A minibinder against the thioesterase THEM4

The starting design is a helical minibinder of 65 residues, modelled against the acyl-coenzyme A thioesterase THEM4 from Actinomycetes. Every structure here is a prediction, and every statement about binding is drawn from those predictions, with nothing measured.

The target sequence is MTVHRLTGTTHRETHCFVCSPTNESGLRIPFDYDDVAKVVHARFSFGENQSGAPTFVHGGIALAVLNEAMAWAVVSETGDFAVAASMTTDFRRPLRIGSGYSVRGTVLSRDAGQVRAEATIADDSARACAHAEAWFRVLSAATAQRLKARVARP

The starting binder sequence is NMSISEKVAYYRRELKERYPEARKRGDPRYFYLLLLLNRAQRKAEEGDTEEARAALAEFLREFRQ

Modelled complex:
């Protein structure tokens, strides 16, 4: 098995809304990375607290999940923190409250400190529900260390 | 006299071979070591030799504990 749990590690302790296991107000989605396939993966299901229109997950929640999968793919491939600079998303099928979904994220290309990534949310029938592409800026080692030091403090 | 990229390739193999159980269970220290090698390789490709060496030096400190 070549899968690494990305969330809850001491190397990236944050209060991330999407993935932090200790953010009581967050989504607490555990993300994994397959270092052979070079894919980030997570599974999730949402309740009424993530609702948009009745019976549907809010589209902004789906955006947050897509962004997180891409960000973790960039971190995993580059070794450094990264921040999104821009994102484009296609919503193809609404996400339903109570249903199970998966997200997969990958790096598409790298050029200097800029990385392009993509992610897709799929349902249990493997149908694509939402797809995003984004550009990320990889942070300098000095900036990443300052961010890690602030986050690691209780 | 190995280049930074050749050293990274060597240590990827050593990491995988020496710690197969840590890799198998998804040990966070193993993943941190892998991230350091990824950073070293990226910095070497970008021509940032000083930063590439720093990442590799940190890798060696952690790897040898």
């Amino acid at each position: 098995m070549t899968v690494h749990r990305l969330t809850g590690t001491t190397h990236r302790e944050t209060h991330c809304f999407v993935c932090s296991p200790t953010n009581e107000s967050g989504l607490r989605i555990p993300f994994d990375y397959d270092d052979v396939a070079k894919v980030v993966h997570a599974r999730f299901s949402f309740g009424e607290n993530q609702s948009g229109a009745p019976t549907f997950v809010h589209g902004g929640i789906a955006l947050a999940v897509l962004n997180e999968a891409m960000a973790w793919a960039v971190v995993s491939e580059t070794g450094d923190f990264a921040v999104a600079a821009s994102m484009t998303t296609d919503f193809r099928r609404p996400l339903r409250i109570g249903s199970g979904y998966s997200v997969r994220g990958t790096v598409l290309s790298r050029d200097a400190g800029q990385v392009r990534a993509e992610a897709t949310i799929a349902d249990d029938s493997a149908r694509a529900c939402a797809h995003a592409e984004a550009w990320f800026r990889v942070l300098s080692a000095a900036t990443a260390q300052r961010l890690k030091a602030r986050v690691a403090r209780p | 006299n190995m280049s930074i990229s050749e050293k990274v390739a060597y240590y990827r193999r050593e990491l995988k071979e020496r710690y197969p159980e840590a890799r198998k269970r998804g040990d966070p220290r193993y993943f941190y070591l892998l991230l350091l090698l990824n950073r070293a390789q990226r910095k070497a490709e970008e021509g940032d030799t000083e930063e590439a060496r720093a990442a590799l030096a940190e890798f060696l400190r952690e790897f040898r504990q």

The binder sits mainly on its third helix. At one end, its Pro28, Tyr30, Phe31 and Tyr32 meet the target's N-terminal stretch, from His4 to His11. Further along, its Leu35, Asn38, Arg39 and Arg42 lie against the end of a target helix and the following loop, from Ser76 to Asp80, where both arginines form salt bridges with Asp80. At the margins, the binder's Arg23 pairs with target Asp35, and its Glu45 with target Arg110. Every edit below is made in the binder.

The first trial puts tryptophan in place of Tyr32 and lysine in place of Leu35. Once these edits are made, the binder is predicted to grip the target far more loosely than the starting design does. Tyr32 had rested on target His11, and Leu35 on target Ser76 and Gly79, but the variant has no reliable placement. A bulkier ring or a partly buried charge could each be responsible, and neither is kept.

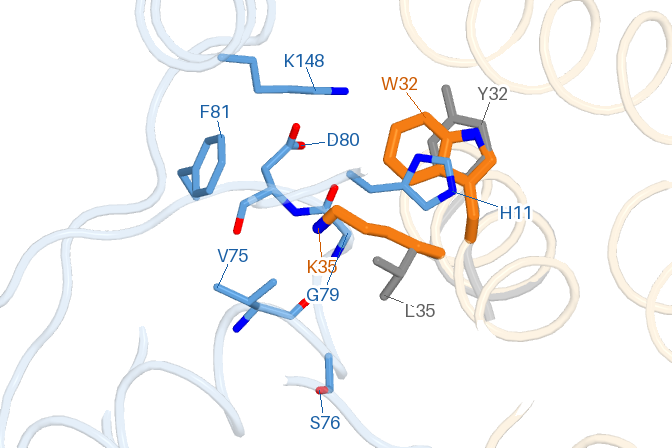
Trp32 and Lys35 laid onto the earlier pose near target His11, Ser76 and Gly79, with old side chains gray, new ones orange and target residues blue. Each close-up shows one of several predicted models, with close polar atoms joined by dashes; some don't hold up in repeat predictions, and the text doesn't count them.

The second trial puts serine in place of Asn1, glutamine in place of Arg25, serine in place of Asp27 and glycine in place of Pro28. The change is predicted to help binding. Gln25, in the second helix, gains contact with target Met1, while Ser27 and Gly28 only graze target Thr9, where the proline had packed. Ser1 stays clear of the target, and binder Arg23 loses its salt bridge. The contacts offer no clear reason for the gain, and all four edits go forward together.

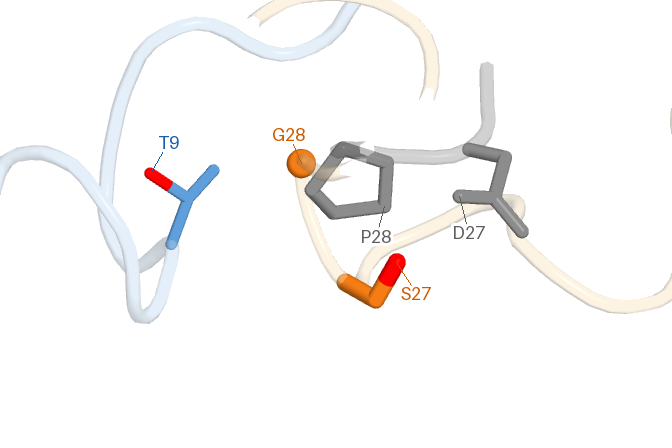
Gly28 and Ser27 beside target Thr9.

In the third trial, asparagine in place of Arg39 greatly weakens predicted binding. The arginine had paired with target Asp80 and donated a hydrogen bond to the backbone of target Gly79, and without it no dependable complex emerges. Asparagine can also donate hydrogen bonds, but it is short and neutral, so reach or charge seems to matter. Arg39 stays.

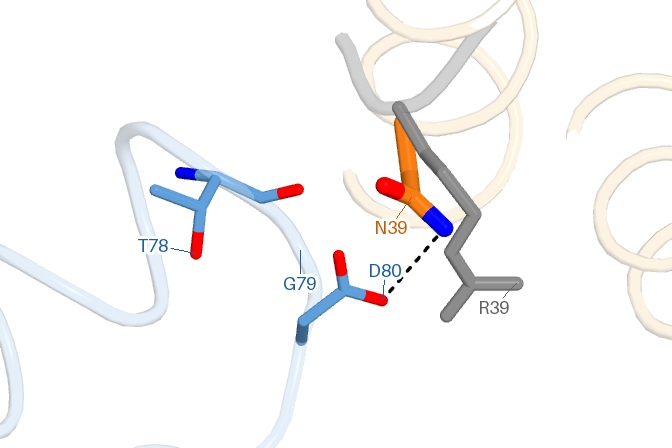
Asn39 near target Thr78, Gly79 and Asp80.

The fourth trial puts phenylalanine in place of Arg39. With this edit, the binder is expected to grip far more loosely than the best design so far. Again it finds no settled position. The ring offers bulk but neither a charge for target Asp80 nor a donor for the backbone, which suggests that filling the space is not enough. The arginine remains.

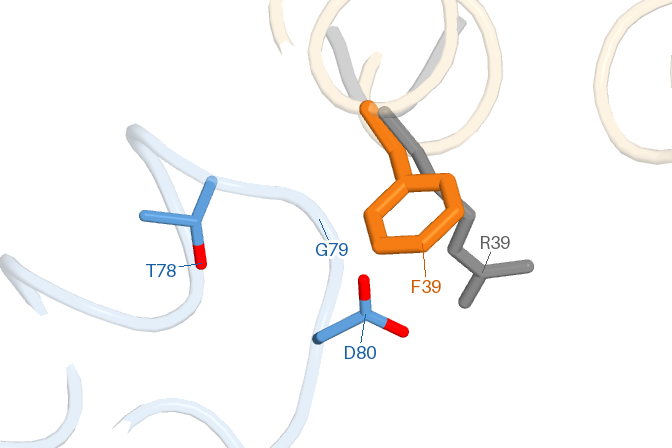
Phe39 laid onto the earlier pose near target Thr78, Gly79 and Asp80.

The fifth trial puts leucine in place of Phe31 and tryptophan in place of Leu34, one turn apart on the third helix. The change helps binding in the model. Phe31 had covered target His4, Leu6, Tyr33 and Ser76, while Leu34 hardly reached the surface. Now the pose shifts, Trp34 takes over His4, Tyr33 and Ser76, and Leu31 settles against target Leu6 and Trp72. Binder Tyr30 also gains a hydrogen bond to target His4, although Arg39 loses its bond to the target backbone. Moving the large ring along the helix plausibly lets both side chains share this largely nonpolar patch, and both edits are kept.

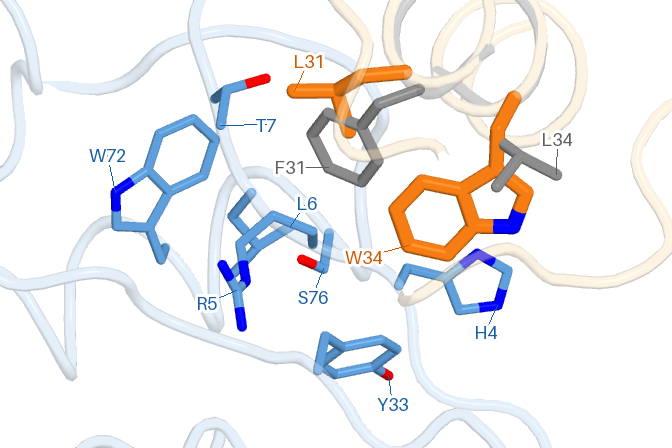
Leu31 and Trp34 near target His4, Leu6, Tyr33, Trp72 and Ser76, with the old binder laid onto the new pose.

In the sixth trial, aspartate in place of Glu45 strengthens predicted binding. The glutamate, far along the third helix, had formed a salt bridge with target Arg110, whereas the shorter aspartate holds no consistent contact in this model. That loss does not explain the improvement, though it suggests the bridge was contributing little. Asp45 is carried forward.

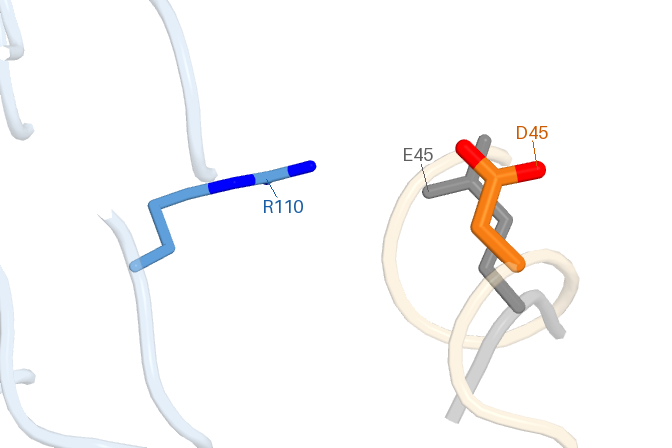
Asp45 near target Arg110.

The seventh trial puts phenylalanine in place of Arg23. Once this is done, the modelled binder grips more loosely than the best design so far. In the current pose, Arg23 lies along the target's first strand at Val3 and His4, and its backbone forms a hydrogen bond with that of target Arg5. Phenylalanine keeps the backbone bond but packs against target Thr2 instead. A long, flexible side chain may follow the strand better than a rigid ring, and Arg23 is retained.

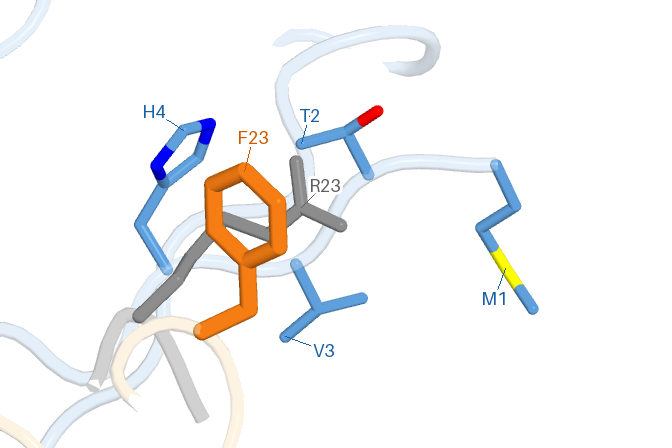
Phe23 beside target Met1, Thr2, Val3 and His4.

The eighth trial puts alanine in place of Leu31, phenylalanine in place of both Tyr32 and Leu35, and lysine in place of Arg39. The change is predicted to hurt binding badly. The binder moves to another surface, where the new rings meet target residues including Phe44 and Gly100, and Lys39 pairs with target Asp124. These contacts evidently do not make up for leaving target Leu6, Trp72 and Asp80. No single edit can be blamed, and all are dropped.

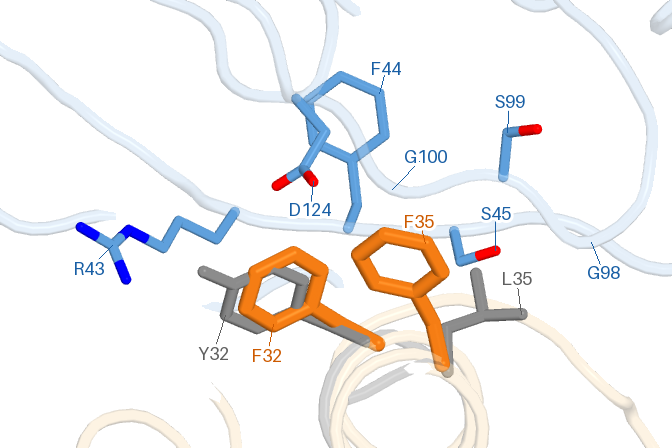
Phe35 and Phe32 near target Arg43, Phe44, Ser99, Gly100 and Asp124, with the old binder laid onto the new pose.

In the ninth trial, isoleucine in place of Arg23 and methionine in place of Arg39 sharply weaken computed binding. Two side chains that held the target's first strand and its Asp80 become nonpolar, and the model cannot place the binder with confidence. Methionine is long but uncharged, so the result fits a need for charge at position 39, though the second edit clouds that reading. Both arginines stay.

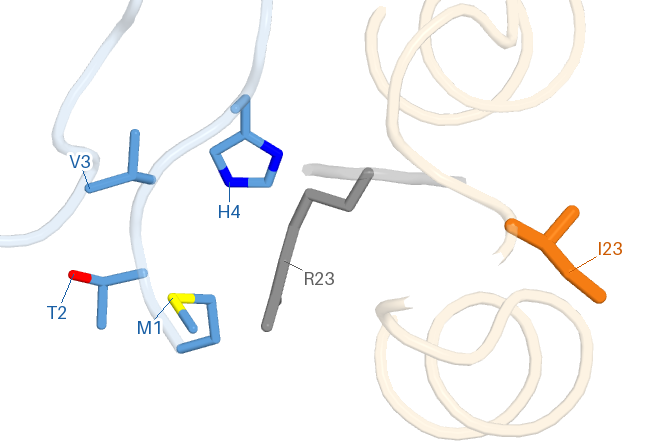
Ile23 laid onto the earlier pose beside target Met1 to His4.

The tenth trial puts glutamate in place of Arg53. With it, the binder is predicted to hold the target less tightly than the best design so far. Neither side chain, in the fourth helix, makes a lasting contact with the target. The charge reversal might act on the binder's own fold or at long range, but the contacts cannot say. The edit is set aside.

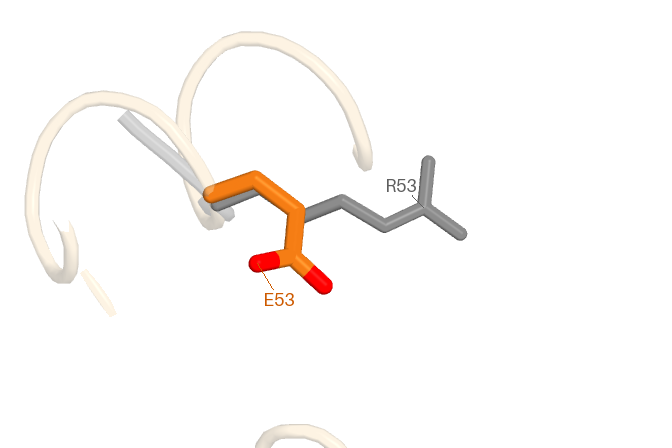
Glu53, with no target residue close enough to be drawn.

The eleventh trial puts asparagine in place of Tyr19, in the loop after the first helix. The change hurts predicted binding. Neither residue holds a contact with the target, yet the pose shifts, and binder Lys16 comes to touch target His4 and pair with target Asp35. The tyrosine may help brace the binder's own helices, an effect that contacts with the target would not reveal. It is retained.

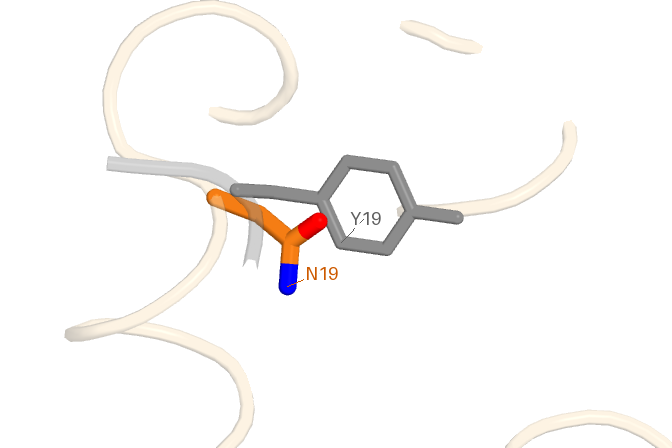
Asn19, with no target residue near enough to show.

In the twelfth trial, glutamate in place of Tyr32 greatly weakens modelled binding. The tyrosine had rested on target His11. Glutamate keeps that contact, adds target Thr9 and forms a salt bridge with the target's Arg12, while binder Arg39 slips off target Gly79. The new bridge may not repay the loss of the ring and the cost of drawing a carboxylate out of water. Tyr32 stays.

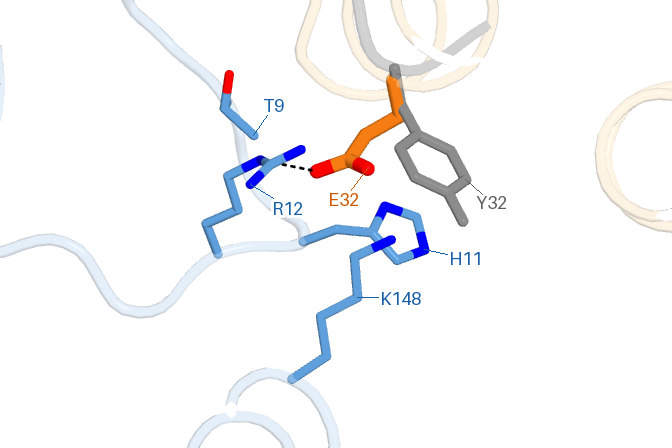
Glu32 near target Thr9, His11 and Arg12.

The thirteenth trial puts tryptophan in place of Arg23 and tyrosine in place of Lys24. Once these are in, the binder is expected to grip more loosely than the best design so far. Trp23 keeps the backbone bond to target Arg5 and the contact with target His4, but trades target Val3 for Met1. Tyr24, like the lysine, only brushes the strand. This agrees with the earlier ring at position 23, though the two edits are not separated, and neither is adopted.

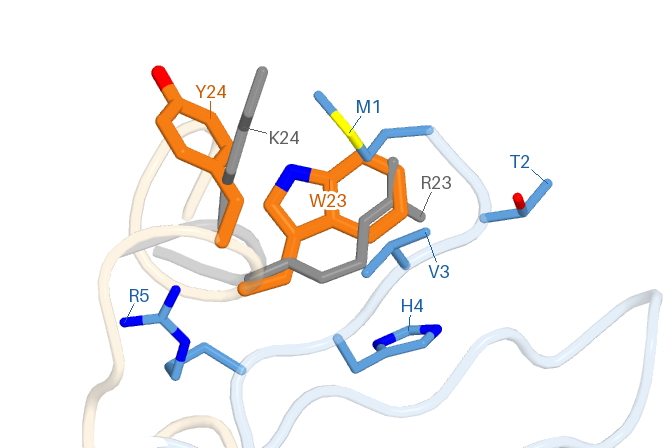
Trp23 and Tyr24 alongside target Met1 to Arg5.

The fourteenth trial puts leucine in place of Lys24, histidine in place of Tyr30, alanine in place of Leu31 and methionine in place of Leu35. The change is predicted to hurt binding severely. No convincing complex forms. Tyr30 had bonded to target His4, Leu31 had met target Leu6 and Trp72, and Leu35 had covered target Val75 and Gly79. Disturbing all three at once probably undermines the central packing, and the set is discarded.

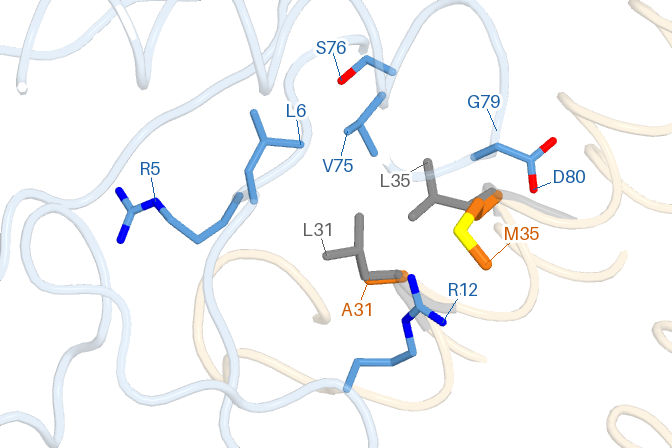
Met35 and Ala31 laid onto the earlier pose near target Leu6, Val75, Ser76 and Gly79.

In the fifteenth trial, glutamate in place of both Arg29 and Arg39, glycine in place of Asn38 and isoleucine in place of Arg42 greatly weaken predicted binding. The binder has no trustworthy placement. Asn38 and Arg42 had donated hydrogen bonds to the target backbone at Ser76 and Thr78, where the end of a helix leaves carbonyl groups open to partners. The edits remove these donors and both bridges to target Asp80, and set a negative charge where it would face that acid. Any of this could contribute, and none of the edits is kept.

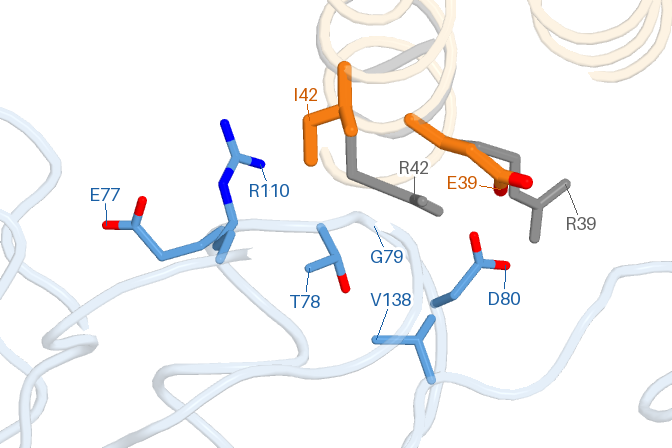
Ile42 and Glu39 laid onto the earlier pose near target Thr78, Gly79, Asp80 and Arg110.

The sixteenth trial puts proline in place of Gly26 and leucine in place of Tyr32. With these edits, the computed grip is far looser than that of the best design so far. Pro26, in the loop before the third helix, packs against target Arg5, but Leu32 leaves target His11, and binder Arg23 loses its hold on target His4 and its backbone bond to Arg5. The loop may need a backbone shape that glycine adopts easily, although losing the tyrosine could matter as much. Both edits are dropped.

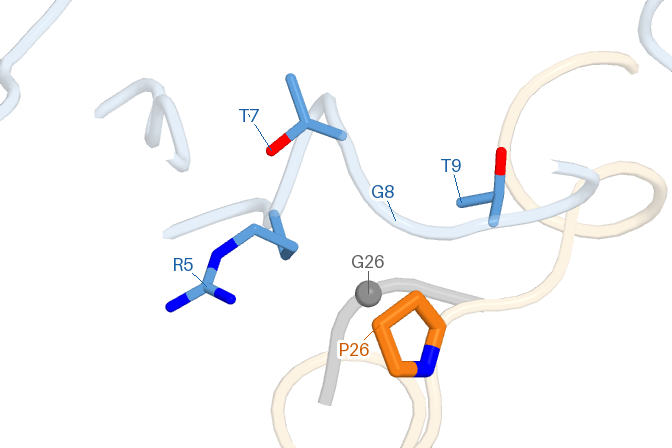
Pro26 near target Arg5, Thr7, Gly8 and Thr9.

The seventeenth trial puts histidine in place of Gly26 and phenylalanine in place of Tyr32. This change also hurts predicted binding badly. His26 only skims the target, Phe32 fails to hold target His11, and binder Arg23 again comes away from the first strand. The repetition hints that replacing the glycine disturbs the nearby strand contact, but position 32 changes both times, so the cause remains open. Gly26 and Tyr32 stay.

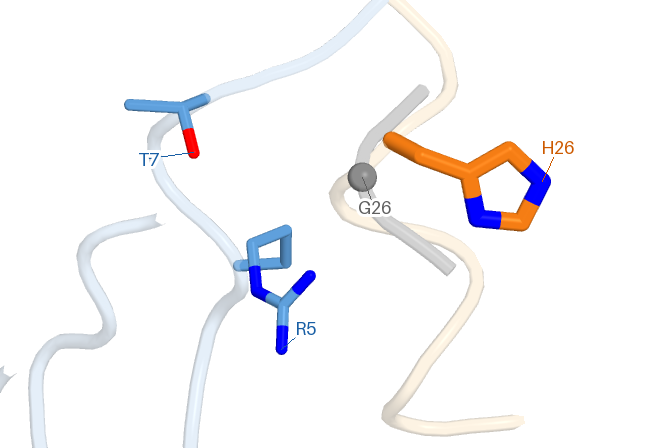
His26 near target Arg5 and Thr7.

In the eighteenth trial, isoleucine in place of Lys16, serine in place of Ala40, tyrosine in place of Lys43 and alanine in place of Glu50 strengthen predicted binding. None of the old residues held the target. Ile16, in the first helix, now grazes target Thr2 and His4, Tyr43 grazes target Asp80, and the other two remain out of contact. Elsewhere, binder Arg12 pairs with target Asp35, Arg23 bonds to the backbone of target Val3, and Trp34 reaches target Leu6. The gain may come from this closer seating, and all four edits are kept without any being singled out.

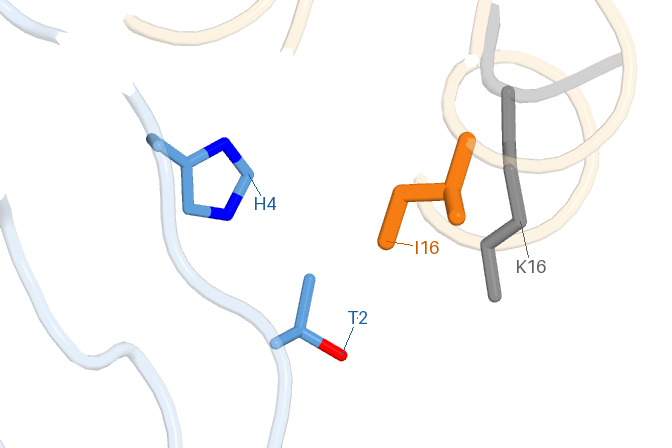
Ile16 near target Thr2 and His4.

The nineteenth trial puts phenylalanine in place of Leu31, restoring the starting residue. Once it is back, the binder is predicted to grip more loosely than the best design so far. The ring keeps target Leu6 and Trp72 and adds target Thr9, and binder Glu46 pairs with target Arg110, but the bridge from binder Arg12 to target Asp35 is lost. With Trp34 alongside, the smaller leucine appears to let the binder sit better, and it is retained.

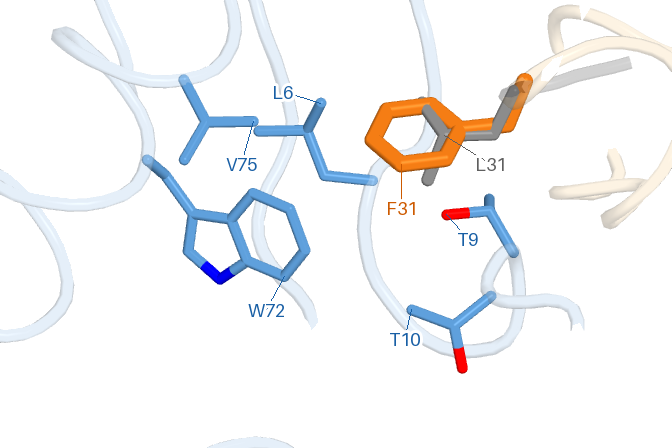
Phe31 near target Leu6, Thr9, Trp72 and Val75.

The best design overall is that of the eighteenth trial, which carries the edits of the second, fifth and sixth as well. It is predicted to bind far better than the starting design, with a confidently modelled interface in which its Asp45 now pairs with target Arg110 and its Arg39 again bonds to the backbone of target Gly79.

Its sequence is SMSISEKVAYYRRELIERYPEARKQGSGRYLYLWLLLNRSQRYADEGDTAEARAALAEFLREFRQ

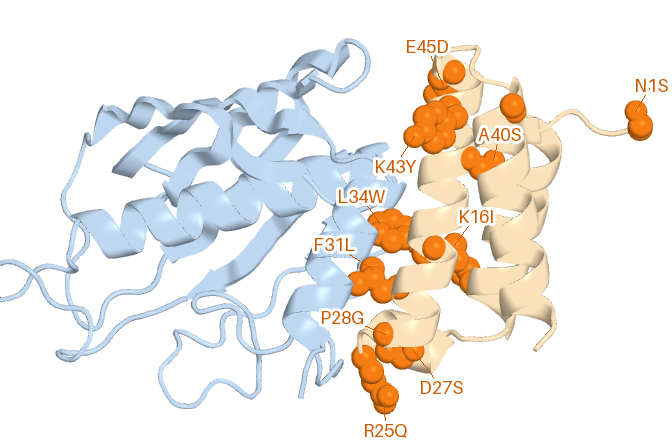
The final complex, with the target pale blue, the binder pale orange and the side chains that differ from the start shown as orange spheres.

The predictions favor a binder that joins nonpolar packing to a polar anchor along one helix. Leucine at position 31 and tryptophan at 34 cover the patch formed by target His4, Leu6, Tyr33 and Trp72, with binder Tyr30 bonding to His4 and Leu35 resting on target Val75 and Gly79. The binder's Asn38, Arg39 and Arg42 supply hydrogen bonds to the target backbone from Ser76 to Gly79, and the arginines answer target Asp80. The evidence is strongest for Arg39, while that for positions 30, 35, 38 and 42 comes from contacts and combined edits. Along the target's first strand, the predictions prefer the flexible Arg23 and, less certainly, glycine at 26.

They disfavor a neutral side chain at binder position 39, an aromatic ring at 23 and phenylalanine at 31 beside Trp34. They also favor keeping Tyr32, although its contact with target His11 is not a steady feature of the final model, and keeping Tyr19 and Arg53, which matter without holding the target at all. An added salt bridge at the rim is no assurance of stronger predicted binding, especially when existing contacts give way to make it.